# A minibinder at the strand edge of a Streptomyces rhamnosidase-domain protein

A lone tyrosine, the largest side chain in a site rich in small residues, marks the surface considered here on an alpha-L-rhamnosidase C-terminal domain-containing protein from Streptomyces.

Target sequence: MNQTAESVGYRQLEIAPAVVGDLSHASGSYRTPQGVVSSAWNKDDRGRLTLKVGVPVGSTALVRVPADPQDHVTAHGSSRPTSEGRTADTANYRVGAGRYTFTVG

Starting minibinder, 88 residues: SNLRIRISTDGGNLYVEVPMPEKDKKDFDKKKVKKIIKDALKKIKKELKEKGEDIDLSDKTIDQLADEIANMLEQADEVNVHFKFKKN

Structure prediction before any mutation:
Amino acid sequence: MNQTAESVGYRQLEIAPAVVGDLSHASGSYRTPQGVVSSAWNKDDRGRLTLKVGVPVGSTALVRVPADPQDHVTAHGSSRPTSEGRTADTANYRVGAGRYTFTVG
Amino acid sequence: SNLRIRISTDGGNLYVEVPMPEKDKKDFDKKKVKKIIKDALKKIKKELKEKGEDIDLSDKTIDQLADEIANMLEQADEVNVHFKFKKN
Repeated sequence: MNQTAESVGYRQLEIAPAVVGDLSHASGSYRTPQGVVSSAWNKDDRGRLTLKVGVPVGSTALVRVPADPQDHVTAHGSSRPTSEGRTADTANYRVGAGRYTFTVG
Repeated sequence: SNLRIRISTDGGNLYVEVPMPEKDKKDFDKKKVKKIIKDALKKIKKELKEKGEDIDLSDKTIDQLADEIANMLEQADEVNVHFKFKKN
């Protein structure tokens, strides 16, 4: 019998920002028991998307980066994001605790 | 639960605090929360239009934003979001 909270000692988050054509920026901050989760994206005048996320210690995140199939996506941060494939409208990455930047263009 | 939404347009900022159901975590009803958020976003769009600002916020986009915010509220005690629309 093992009912300890330690069997769920980390949290898996989903970060899936919605990017719409007439938004130039969206951000959010969310307080969780593990700490503050953040996401923020910006589109420049050329339509290039930059998405920045922060993941607290004790959490991992699946980041669903808005991207069309033809878009080139770069991903970097505190550790190397692991690609988990694409859908028709996202490029998916798994990240651990830290700060990360994704660029779509 | 606390949800605060800031909307920025060419006309300035609109700040909205969205009332949420009581915080019984065992009984978190994501569908009900999502509907509350969708209704709030529709009200924001209507209020902006009445002030002369017709933002492009489709039903699909409202659904996507509401789903994202509902997911955050399921995982968090406080949620603050900021949406900024294009300048002209």

That tyrosine, Y30, belongs to a target strand running from S24 to T32, which pairs with strand 3 of the binder. The preceding target loop, A16 to L23, meets binder helix 2. All structures are computed rather than measured, as is every verdict on whether a change strengthens, weakens or preserves binding. Each step modifies the best design so far, called the template, and is compared with it.

## Strand 3 and its neighbours

The first step examines V79F+K84I. Binder V79 only grazes target S29 and Y30, while K84 makes backbone hydrogen bonds with target S24 and H25 and rests against H25. Predicted binding is diminished. F79 sits more fully against S29 and Y30, but I84 loses the bonds to S24, and binder H82 no longer leans on H25. These losses may contribute, although either change could be responsible.

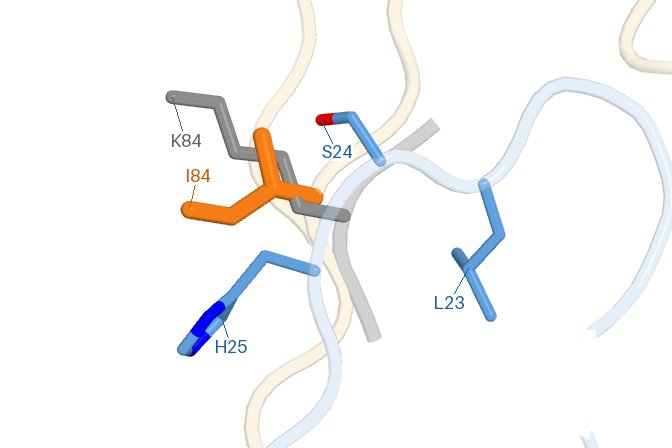
K84I is shown beside target L23, S24 and H25, with the old side chain in gray, the new one in orange and target residues in blue. Throughout, dashed lines are the polar contacts of just the one model drawn; a bond that most other predictions lack is treated as absent in the text.

In A76Q+V81Y, the binder's loop alanine lies against target Y30 and R31, and its strand valine brushes target S27 and G28. Applied to the template, the pair strongly disfavors predicted binding. The variant cannot be placed reliably on the target, so no contacts explain the result. Crowding by one or both larger side chains is a possibility.

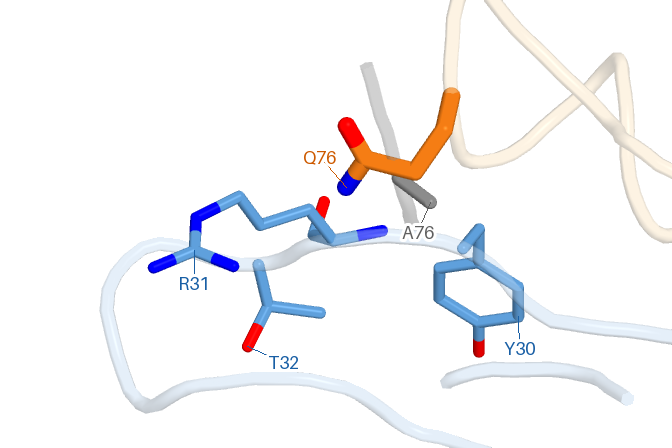
A76Q is shown with target Y30, R31 and T32.

T61W+F83L+F85W alters the binder residues that cover target V20 (T61, in helix 2), L23 and A26 (F83), and D22 and L23 (F85). The combination is expected to impair binding. Again no dependable bound arrangement emerges. Reshaping so much of a largely nonpolar contact may spoil its fit, but no single change can be blamed.

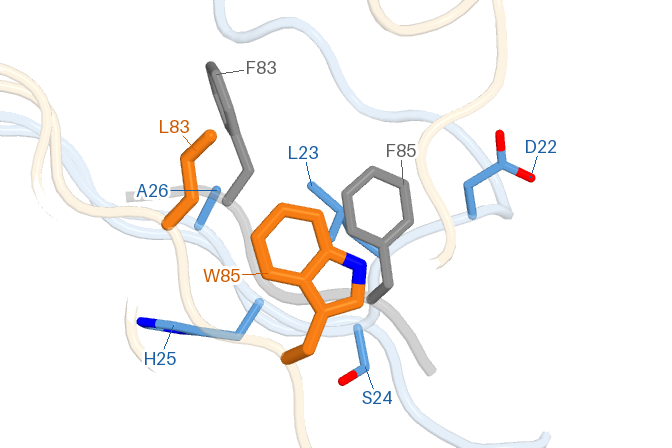
F85W and F83L are shown along target D22 to A26.

## Helix 2 and the adjoining strand

T61S+E68L changes two helix residues: T61, which rests on target V20, and E68, which lies against target P17 and hydrogen-bonds to the backbone of A18. Put simply, the pair makes the binder stick less tightly in the prediction. Its position on the target is uncertain, but a leucine side chain cannot form glutamate's hydrogen bond, and serine offers V20 less surface.

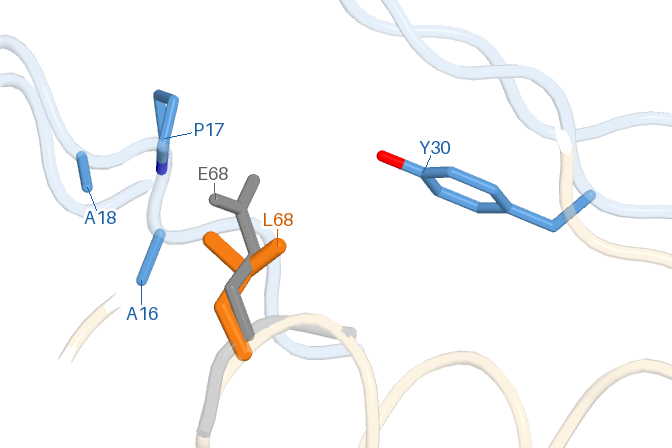
E68L, with the variant laid onto the earlier design's pose, is shown near target A16, P17, A18 and Y30.

T61D+D77S replaces the same threonine over target V20, together with a loop aspartate whose backbone bonds to that of target R31. The variant shows better predicted binding and becomes the template. Both new residues keep the old contacts, and binder L65 now also meets V20. Closer seating of the helix may account for the gain, although the two changes cannot be separated.

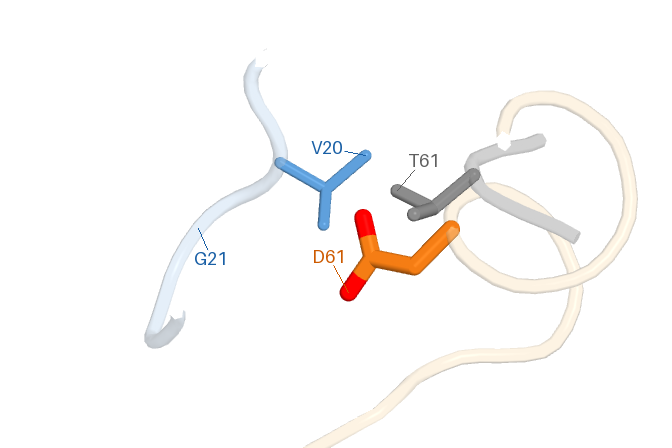
T61D is shown beside target V20 and G21.

E68Q+N80R involves the glutamate at target P17 and A18 and a strand 3 asparagine paired through its backbone with target S29. Computed binding is on par with that of the template, which is retained. Both sets of contacts survive, consistent with glutamine's similar length and ability to hydrogen-bond. Binder N71 gains a bond to target E14, and M72 reaches target G28, without evident benefit.

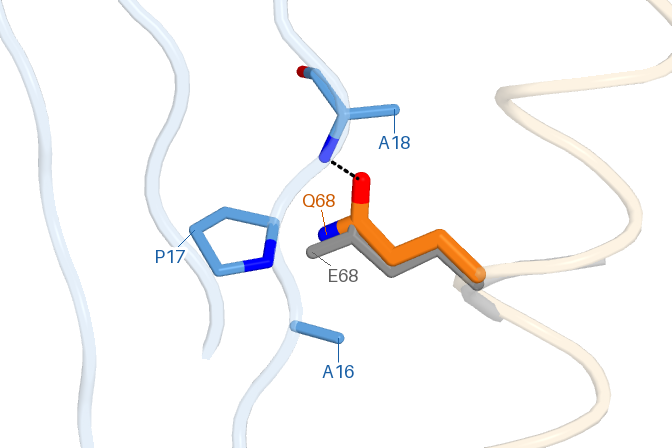
E68Q is shown with target A16, P17 and A18.

Here N71W+E78A is examined. Helix residue N71 has no persistent target contact, whereas loop residue E78 shares a backbone hydrogen bond with target R31. Modelled binding is greatly diminished. W71 spreads over target L13, E14 and Y30, and binder Q75 meets Y30, but both A78 and S77 lose their backbone bonds to R31. The bulky indole may displace the loop, or the loop may depend on its glutamate.

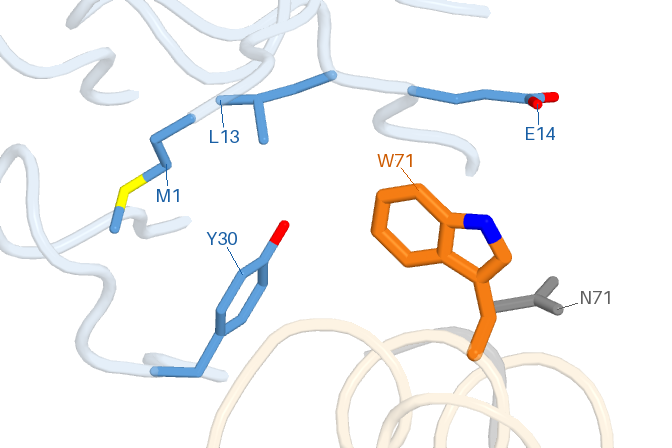
N71W is shown among target M1, L13, E14 and Y30.

E68T+N80Y returns to the helix contact with target P17 and A18 and the strand pairing with target S29. Applied to the template, it disfavors binding in the calculation. Y80 preserves the pairing, while T68 gives up P17 and A18 for a hydrogen bond to the backbone of target A16. Threonine is plausibly too short to stand in for glutamate, although a cost from the tyrosine is not excluded.

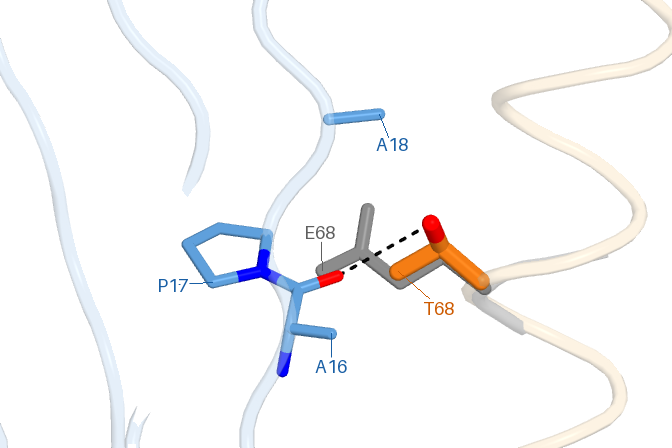
E68T is shown beside target A16, P17 and A18.

## The paired strands

A76G+H82D removes a loop methyl group lying on target Y30 and a histidine that rests on target H25 and pairs with the backbone of S27. The combination is predicted to improve binding and is carried forward. G76 only skims Y30 and R31, and D82 retains just the backbone bond. Binder Q75 now lies against Y30 and hydrogen-bonds to it, and D56 gains a backbone hydrogen bond to target D22, while E78 loses its backbone bond to R31 and V79 eases off Y30. Glycine may let the end of the helix settle around the tyrosine, but D82 could equally contribute.

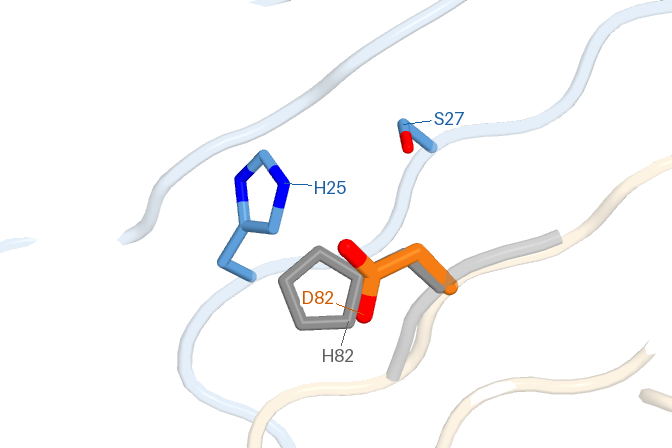
H82D is shown with target H25 and S27.

In V81F+K84S, the valine lightly contacts target S27 and G28, and the lysine pairs with target S24 and H25 while resting on H25. Put simply, the binder is expected to stick much as before, and the template stands. F81 reaches S27 and M72 meets G28. S84 keeps the strand pairing but not the packing, and binder D56 loses its bonds to target D22. The lysine side chain appears dispensable, unless gains and losses simply cancel.

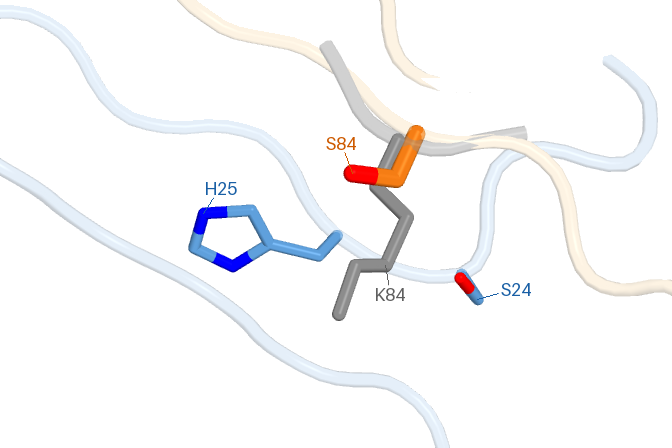
K84S is shown opposite target S24 and H25.

## The target loop and its flanks

K25R+D56M changes two binder loop residues. K25 makes no lasting target contact, while D56 touches target D22 and bonds to it through the backbone, bringing two negative charges close together. The variant shows essentially unchanged predicted binding and is not adopted. R25 remains unengaged, and M56 keeps the packing and part of the hydrogen bonding. Relief of repulsion may be offset by the lost backbone pairing.

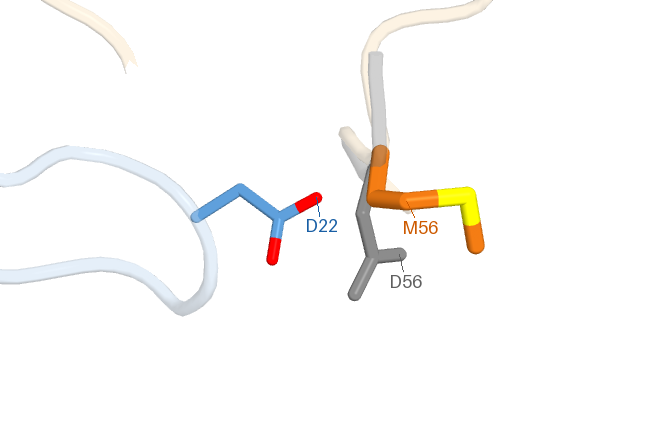
D56M is shown next to target D22.

D61G+Q64L+F83M replaces two helix residues lying on target V20 and the strand phenylalanine spanning target L23 and A26. Modelled binding is worse than that of the template. L64 still covers V20, and binder E68 gains contact with target A16, but G61 scarcely reaches V20 and M83 loses A26. Thinner coverage of this nonpolar patch is a likely cause, and glycine may also destabilize the helix.

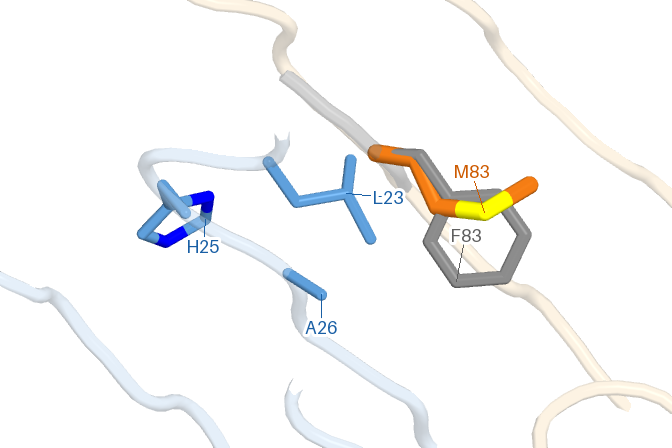
F83M is shown with target L23, H25 and A26.

Here E68Q+K84Y is examined, altering the helix contact with target P17 and A18 and the strand contact with target S24 and H25. Predicted binding is largely unaffected, so the template stays. Q68 again reproduces the glutamate's contacts, and Y84 keeps the pairing and rests on H25. Binder M72 gains target G28 and S29, while D56 loses its backbone pairing with target D22. Position 84 again seems to act mainly through its backbone.

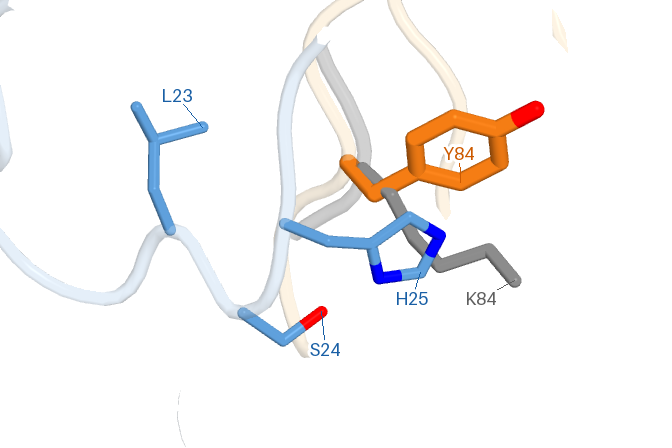
K84Y is shown alongside target L23, S24 and H25.

D54K+D56K+N80R replaces a loop aspartate with no stable target contact, the aspartate against target D22, and the asparagine paired with target S29. Applied to the template, the set favors predicted binding, and all three changes are kept. K56 preserves the bonds and packing at D22, K54 just reaches that residue, and R80 maintains the pairing. Binder D61 adds a hydrogen bond to the backbone of target G21. Since N80R and the uncharged D56M each appear in neutral steps, positive charge near D22 is the likeliest explanation, although no salt bridge to it is seen.

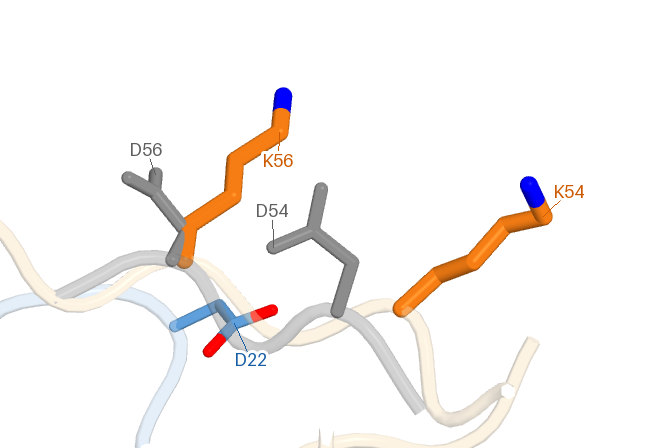
D56K and D54K are shown near target D22.

In I55E+L65R, the loop isoleucine grazes target D22, and the helix leucine covers target V20 and L23. The pair is computed to impair binding. R65 trades that nonpolar contact for a hydrogen bond to the backbone of target A18, and E55 stays at the fringe of D22. Binder K56 loses its bonds to D22, N71 loses one to the backbone of target E14, and D61 now lies close to the like-charged D22. Lost packing and added repulsion probably outweigh the new contacts of binder K86 with target L23 and S24.

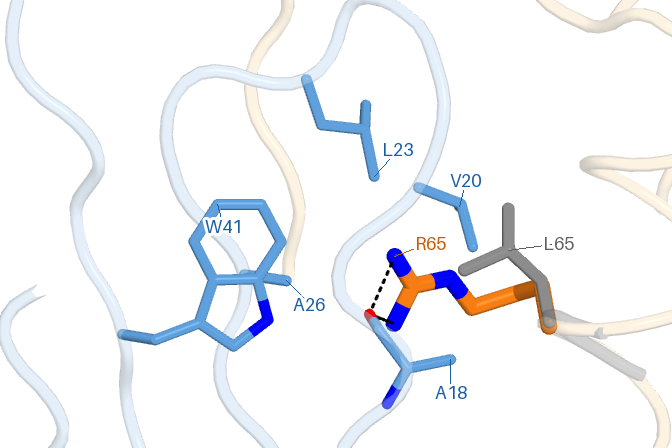
L65R is shown among target A18, V20, L23, A26 and W41.

V79F+K84N revisits the strand valine that brushes target S29 and Y30 and the lysine paired with target S24 and H25. The variant shows far poorer predicted binding. F79 presses on Y30, N84 retains all of the lysine's contacts, binder D82 gains a bond to target S27, and K86 leaves target D22. These contacts do not explain so large a loss. Suspicion falls on V79F, because both variants carrying it fare worse, whereas serine and tyrosine at position 84 appear in neutral steps.

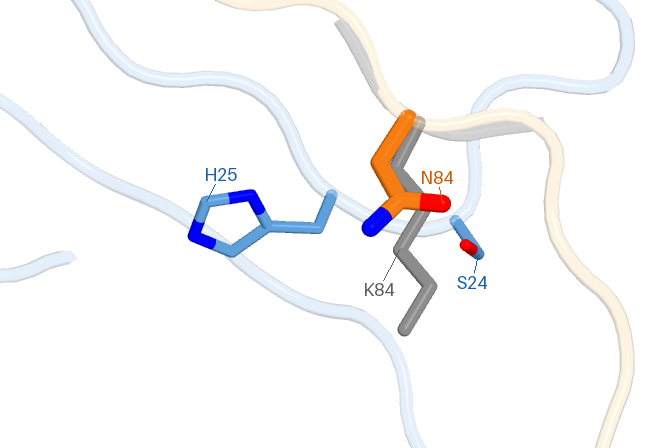
K84N is shown opposite target S24 and H25.

## The interface as a whole

The best design carries T61D+D77S, A76G+H82D and D54K+D56K+N80R. Its predicted binding is far better than that of the starting binder, and its interface is modelled with confidence.

Final sequence: SNLRIRISTDGGNLYVEVPMPEKDKKDFDKKKVKKIIKDALKKIKKELKEKGEKIKLSDKDIDQLADEIANMLEQGSEVRVDFKFKKN

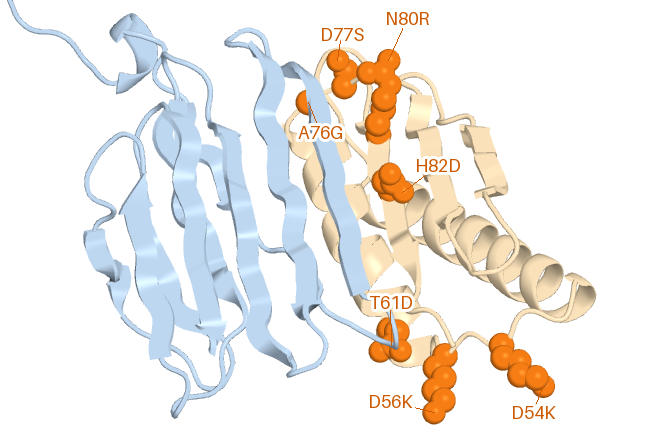
The whole final complex is shown with the target in pale blue, the binder in pale orange and the side chains that differ from the start as orange spheres.

The predictions favor a binder that extends the target's sheet, with the backbones of positions 77, 80, 82, 84 and 86 bonded along the target from R31 to D22. Several of these positions accept different side chains. Nonpolar packing appears less forgiving: binder L65, F83 and F85 together cover target V20, L23 and A26, assisted at V20 by D61 and Q64. Position 68 seems to need a long polar side chain, glutamate or glutamine, to reach target P17 and A18, and lysines at 54 and 56 suit the acidic target D22. Around target Y30, the favored arrangement is binder M72 and Q75 followed by a small residue at 76, with E78 forming a salt bridge to target R31.

Because every step combines changes, lessons about single positions remain inferences. With that limit, the predictions favor avoiding bulky replacements at binder positions 71, 76 and 79, tryptophan or very small residues at 61, short or nonpolar residues at 68, and charge at 65. Above all, they favor preserving the strand pairing and the cover over target V20 and L23.